# Substitutions in a nanobody against a HicB antitoxin

The target, a bacterial type II toxin-antitoxin system HicB family antitoxin: MKRFLVIIEQGKDNFSAYAPDLPGCVATGATYDDTLATMYEAIEFHLEAMIEDGEEIPSSPFSMTAYLAVPEPALRKAA

The starting nanobody (VHH): EVQLVESGGGLVQAGGSLRLSCVASGITFISKNMAWYRQPPGNERDWVATIADEFTYYADSVKGRFTVSRDNAKNTLYLQMNSLEPEDTATYYCWDRYRRIWGQGTLVTVSS

Co-folded model of the target and the binder:
């Protein structure tokens, strides 16, 4: 099993997903859940095509993402 | 029968611009997920840009210089290439993800 980071962006009426480690692998959908499901299939297809072309599947270190909420206008040490 | 036909390639000096077109024949509309790839002489085919609905994505090497777009009324995919460099020399292909078909390619040569 390989893990791929997926970034999902919201548009006006839909969503888009891409994987930084799989350039060109993109999916869209009407909802977040539909987009994620379609992206899973898109990744499978992308990997299949890479293998057929003799390309190595990207090896990336374990990575994690997070969102941090900070107040505007400044970041400073608590007094 | 569905075919993709690229056009607009040619010889251009570095710093110049070209606009590539990709027209689908044998179908009534271009798919919502389309891409441009390129194959430099003697090298493997590389991803350049993707348009999916209103979303656009670019390879790092072309970001800020190339723009993918489409005109649904004309059933045409475009690639606007600006600030061309000799490294952009390649045969450019459009790709229909939904139908899983490639075009025949159009050659772009960028001279120094």
């Amino acid at each position: 099993m390989k893990r791929f980071l997926v970034i999902i962006e919201q548009g006006k009426d839909n969503f888009s997903a891409y994987a930084p480690d799989l350039p060109g692998c993109v999916a869209t959908g009407a909802t977040y859940d539909d987009t994620l499901a379609t992206m899973y299939e898109a990744i499978e297809f992308h990997l299949e095509a890479m293998i057929e072309d003799g390309e190595e599947i990207p090896s990336s270190p374990f990575s994690m993402t997070a969102y941090l909420a900070v107040p505007e206008p400044a970041l400073r040490k608590a007094a | 029968e569905v075919q993709l036909v690229e056009s607009g390639g040619g010889l251009v000096q570095a710093g110049g611009s070209l606009r590539l077109s990709c027209v689908a024949s044998g179908i009534t509309f271009i798919s919502k997920n389309m891409a441009w790839y390129r194959q430099p002489p003697g090298n493997e085919r590389d991803w350049v840009a993707t348009i999916a609905d209103e979303f656009t994505y670019y390879a790092d090497s072309v970001k800020g210089r190339f723009t993918v777009s489409r005109d649904n009324a004309k059933n045409t995919l475009y690639l606007q290439m600006n600030s061309l460099e000799p490294e952009d020399t390649a045969t450019y292909y459009c790709w229909d993800r939904y139908r899983r078909i490639w075009g025949q390619g159009t050659l772009v040569t960028v001279s120094s």

The site comprised target strand residues, including E9, S16, Y18, V26 and T28, loop residues such as N14 and G24, and F45 on a helix. The nanobody's CDR2 lay against the strands, framework W47 against target P23 and G24, and CDR3 against F45. Nanobody numbering is sequential, without an antibody scheme.

Nothing was assayed: all structures and effects on binding came from a model. Each round was compared with the best design so far, called the reference.

## Round 1: E54D and R97Q

Binder E54 in CDR2 grazed target G11, K12 and N14, while R97 in CDR3 hydrogen-bonded to the backbone of target A42. With E54D and R97Q, predicted affinity increased, and both were carried forward.

D54 only brushed N14, and Q97 bonded to the V26 backbone. Binder N33 lost its own bond to that backbone, and binder D53 lost one to T28. Glutamine may have suited the strand, but neither substitution could be credited separately.

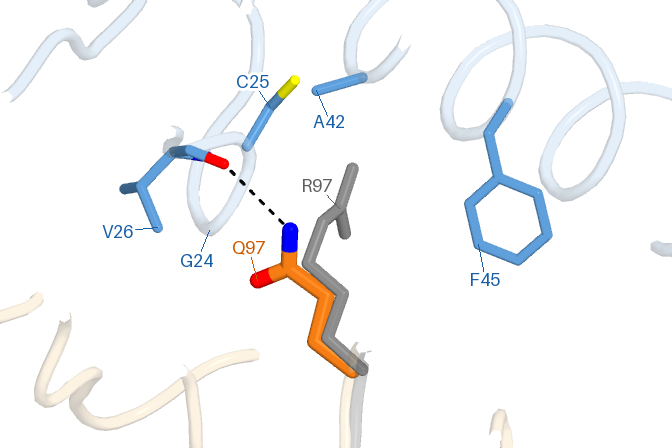
R97Q near target V26 and A42, with the old side chain gray, the new one orange and target residues blue. These views use one predicted model apiece and draw its polar contacts as dashes; the discussion ignores those that don't recur across predictions.

## Round 2: A52Y

A52Y enlarged a CDR2 residue that made only slight contact with target V26 and T28. The variant was predicted to bind far worse. It had no reliable pose, but the space beside the strand was probably too tight for a ring.

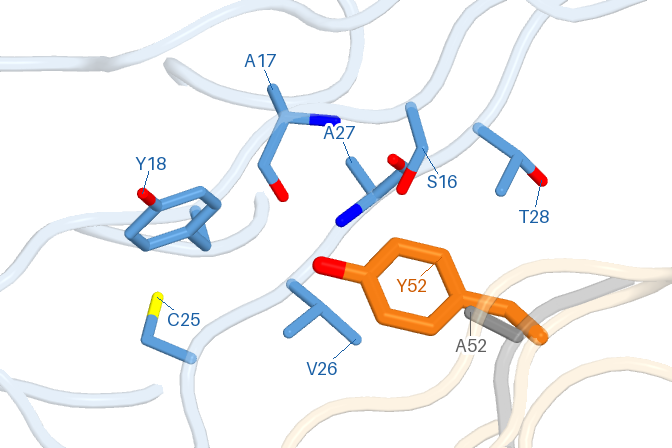
A52Y overlaid on the reference pose, near target V26 and T28.

## Round 3: F55H

Binder F55 in CDR2 rested against target E9, Q10, G11, F15 and S16. F55H was computed to be unfavorable. The model could not place the variant confidently; a smaller, more polar ring may have covered this broad patch less well.

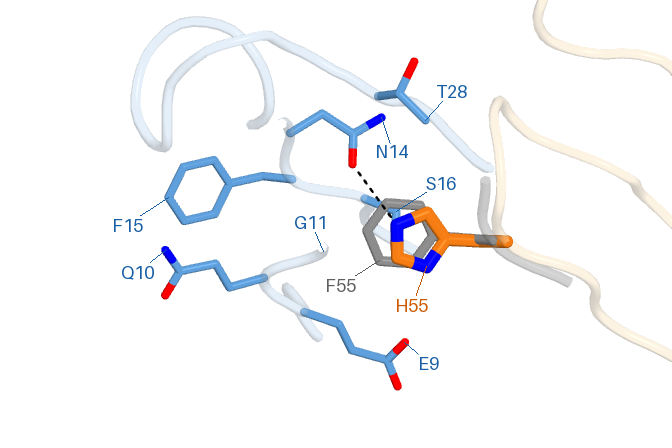
F55H beside target E9, Q10, G11, F15 and S16.

## Round 4: F55H and W95F

F55H again altered the ring covering the strands, now alongside W95F in CDR3, where tryptophan lay against target F45. Predicted affinity decreased, and the pose was uncertain. Because F55H alone had also been unfavorable, the effect of W95F remained unknown.

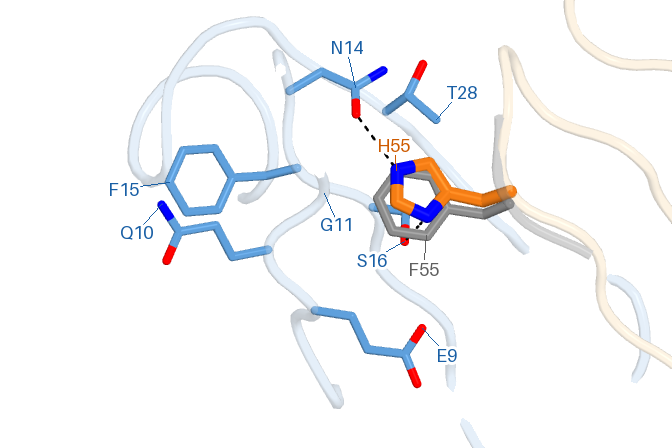
F55H, from the double substitution, near target E9, F15 and S16.

## Round 5: T50P and Y57F

In CDR2, T50 contacted target V26, while Y57 hydrogen-bonded to E9 and S16 and leaned on Y18 and V26. Together, T50P and Y57F were predicted to weaken binding greatly.

No dependable pose emerged. Proline could have distorted the binder's strand, and phenylalanine lacked the hydrogen-bonding hydroxyl, so either might have been responsible.

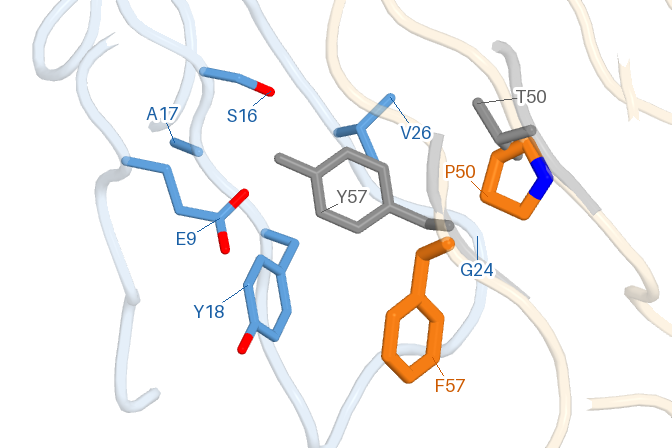
T50P and Y57F overlaid on the reference pose, near target E9, S16, Y18 and V26.

## Round 6: D53N

Binder D53 in CDR2 hydrogen-bonded to target N14 and sat against T28. The D53N variant was predicted to bind worse. Its contacts were unresolved, but a neutral amide of similar size may have accepted hydrogen bonds less well than the carboxylate.

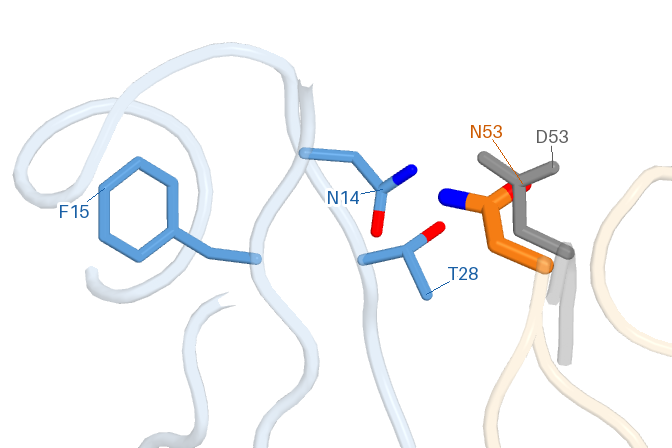
D53N beside target N14 and T28.

## Round 7: A52D and F55A

A52D put a charge where alanine had skimmed target V26 and T28, and F55A removed the ring covering E9, Q10, G11, F15 and S16. The pair was computed to be highly unfavorable, with no credible pose. Burying a charge, losing packing, or both could have accounted for this.

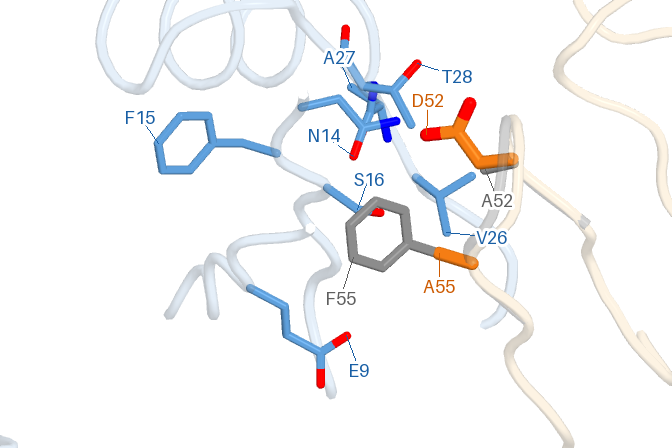
A52D and F55A overlaid on the reference pose, near target F15, S16, V26 and T28.

## Round 8: Y57K

Y57K replaced the tyrosine that bonded to target E9 and S16 and packed against Y18 and V26. Predicted affinity decreased sharply, and the placement was unreliable. Although lysine could in principle pair with E9, a flexible chain was probably a poor replacement for a flat ring.

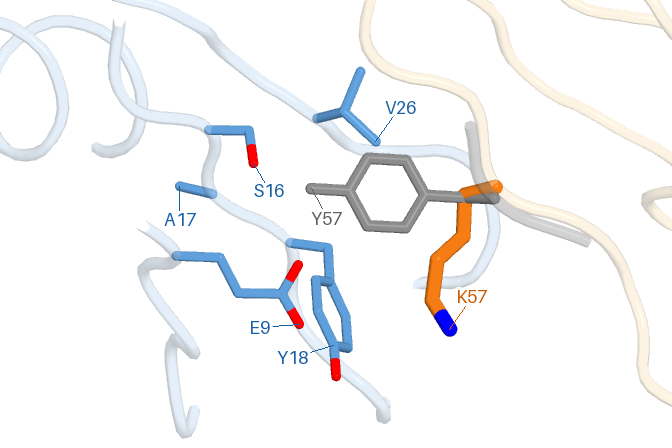
Y57K near target E9, S16, Y18 and V26.

## Round 9: D53V

D53V put a nonpolar side chain in place of the aspartate that met target N14 and T28. It was predicted to weaken binding. Valine still touched T28 but lost the bond to N14, suggesting that packing alone was insufficient here.

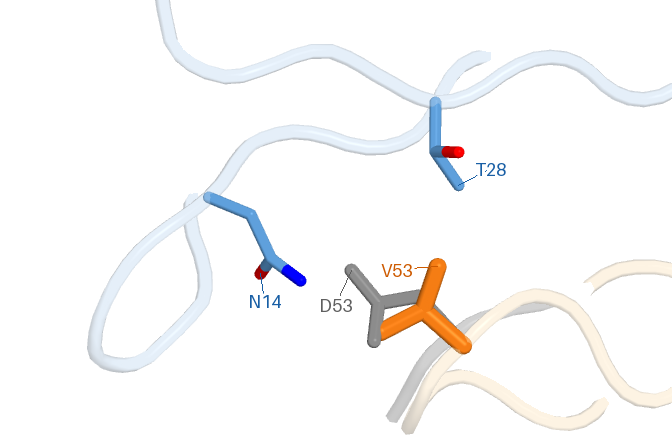
D53V with target N14 and T28.

## Round 10: F55G and Y57N

F55G and Y57N removed both CDR2 rings, one lying around target F15 and S16, the other spanning E9, S16, Y18 and V26. This design was predicted to bind much worse and had no well-defined pose. It had probably lost too much contact surface, though each substitution's share was unknown.

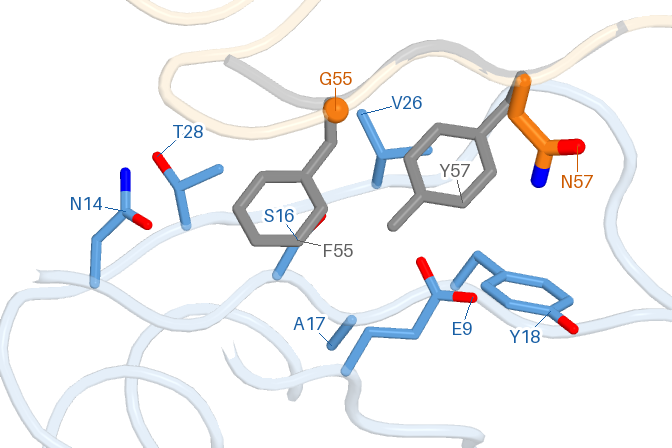
F55G and Y57N overlaid on the reference pose, near target E9, S16, Y18 and V26.

## Round 11: F55Y

F55Y added a hydroxyl to the ring lying on target E9, Q10, G11, F15 and S16. Predicted affinity decreased. Without a trustworthy pose the cause was unclear, but tyrosine and histidine both brought polar atoms to a patch that seemed to prefer a nonpolar ring.

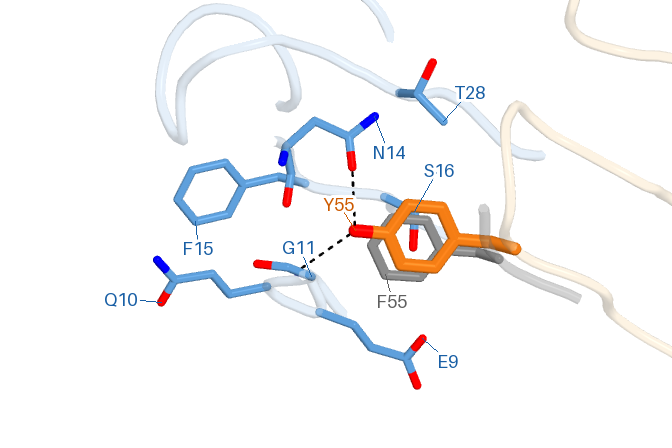
F55Y against target E9, Q10, G11, F15 and S16.

## Round 12: Y57M

Y57M offered methionine in place of the tyrosine linking target E9 and S16 with Y18 and V26. The substitution was computed to be strongly unfavorable, leaving the pose in doubt. Hydrophobic bulk apparently could not stand in for a ring with a polar tip.

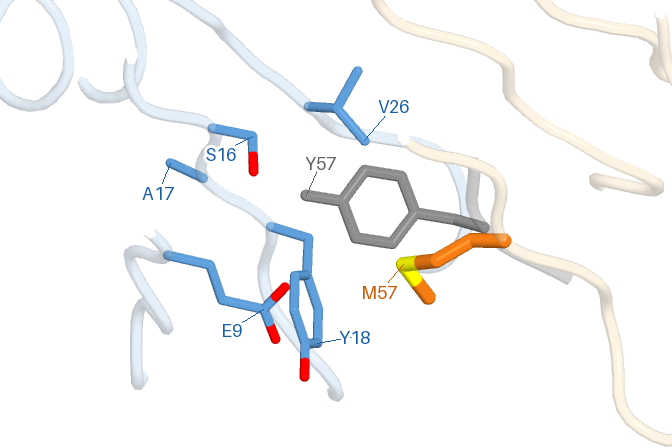
Y57M near target E9, S16, Y18 and V26.

## Round 13: D53E

D53E lengthened by one methylene the acid that bonded to target N14 and touched T28. It was predicted to strengthen binding and joined the reference.

E53 kept both contacts and restored the hydrogen bond to T28 lost in round 1. Together with the asparagine and valine results, this suggested a preference for a carboxylate long enough to reach both partners.

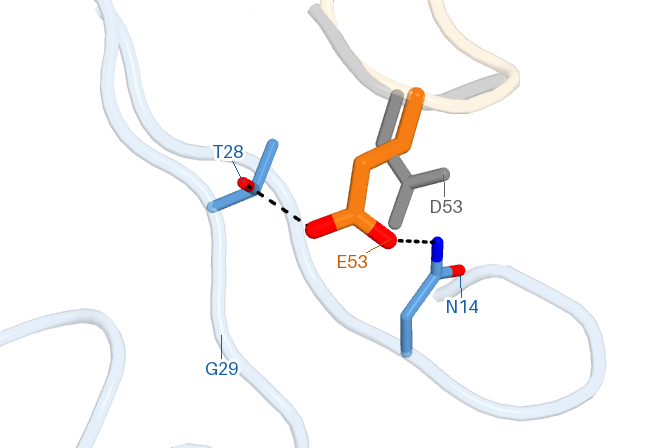
D53E beside target N14, T28 and G29.

## Round 14: Y57N and Y98R

Y57N shortened the residue contacting target E9, S16, Y18 and V26, while Y98R changed a CDR3 residue with no consistent target contact. Predicted affinity decreased steeply, and no convincing pose was found. Earlier rounds made the loss of Y57 the likelier cause, although neither substitution was tested alone.

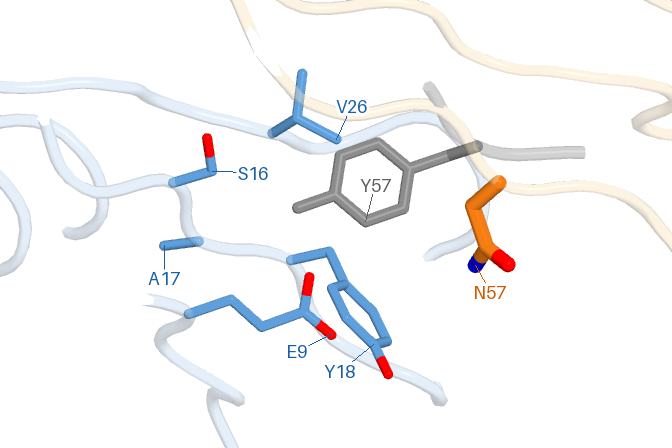
Y57N near target E9, S16, Y18 and V26.

## Round 15: Q97Y

Q97Y placed a ring in CDR3 where glutamine had bonded to the backbone of target V26. The variant was predicted to bind better and became the reference.

Y97 bonded to the G24 backbone instead and packed against G24 and V26. Glycine has no side chain, so it probably left room for the ring to add contact surface while still making a hydrogen bond.

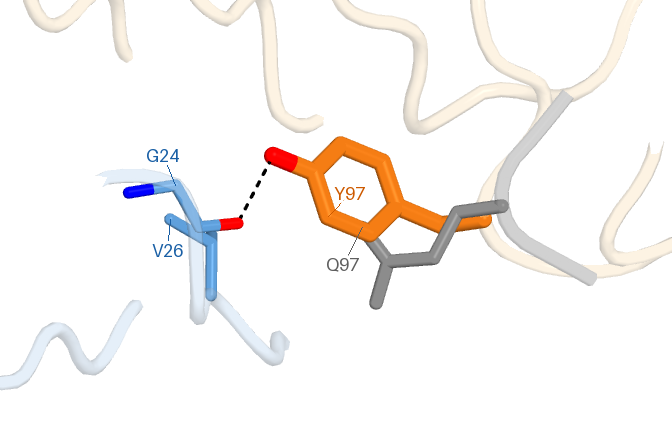
Q97Y beside target G24 and V26.

## Round 16: Y57T

Y57T kept a hydroxyl but removed the ring from the residue bridging target E9, S16, Y18 and V26. It was predicted to weaken binding severely. The pose was indeterminate, but threonine was probably too short to reach the polar partners or replace the packing.

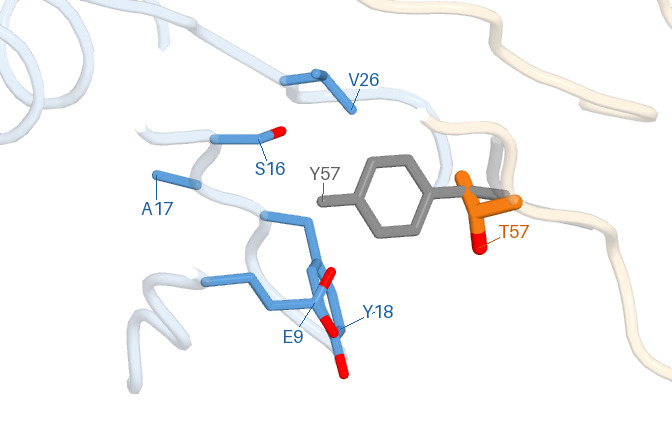
Y57T overlaid on the reference pose, near target E9, S16, Y18 and V26.

## Round 17: W95N

W95N exchanged the CDR3 tryptophan resting on target F45 for a small amide. The change was computed to be unfavorable.

N95 made no lasting contact. Binder Y97 gained packing with F45 and a hydrogen bond to H46 but lost its bond to G24, while binder N33 traded a bond to T28 for one to the V26 backbone. This rearrangement apparently did not make up for the missing indole.

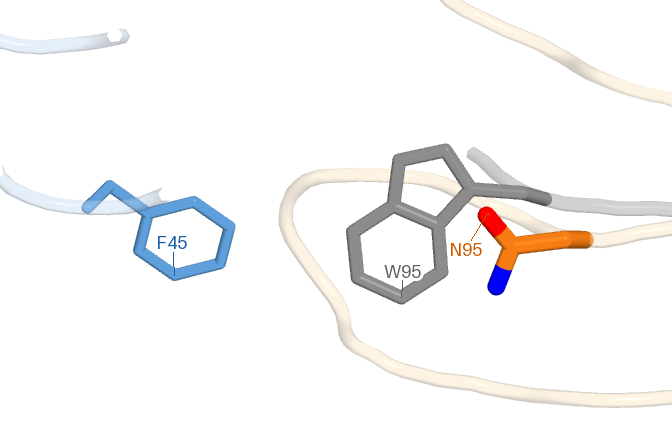
W95N next to target F45.

## Round 18: D54S and Y57V

D54S altered a residue that only brushed target N14, and Y57V replaced the tyrosine engaging E9, S16, Y18 and V26. The pair was predicted to bind far worse and could not be positioned with confidence. Valine's lack of a ring and hydroxyl was the likelier cause, but D54S was never isolated.

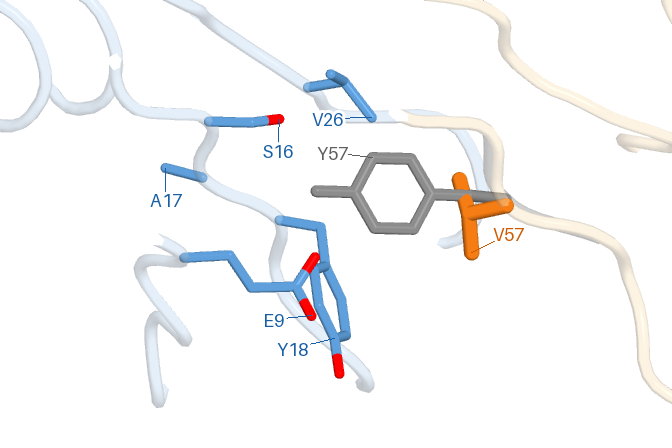
Y57V overlaid on the reference pose, near target E9, S16, Y18 and V26.

## The final design

The best design came from round 15 and differed from the start by D53E, E54D and R97Y. It was predicted to bind far better than the starting nanobody, with moderate confidence in its modelled interface.

Final sequence: EVQLVESGGGLVQAGGSLRLSCVASGITFISKNMAWYRQPPGNERDWVATIAEDFTYYADSVKGRFTVSRDNAKNTLYLQMNSLEPEDTATYYCWDYYRRIWGQGTLVTVSS

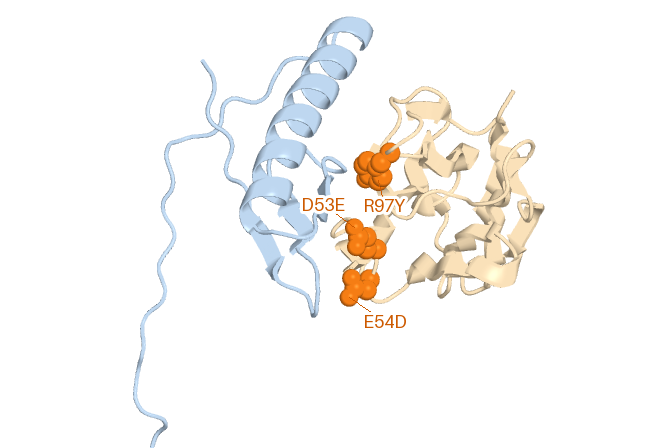
The final complex, with the target pale blue, the binder pale orange and side chains that differ from the start as orange spheres.

## What the target favored

On the target's strands, the predictions favored three CDR2 residues: a long acid, E53, bonding to N14 and T28; a nonpolar ring, F55, covering the patch around F15 and S16; and a tyrosine, Y57, bonding to E9 and S16 while packing against Y18 and V26. In CDR3, they favored tyrosine at 97 against target G24 and V26, and a large aromatic, W95, against F45. Binder N33, W47, T50 and R100 completed the interface but were never varied alone.

The predictions argued against bulk at binder position 52, neutral residues at 53, polar rings at 55 and a small polar residue at 95. Above all, they favored keeping Y57, since every design without it was computed to bind far worse.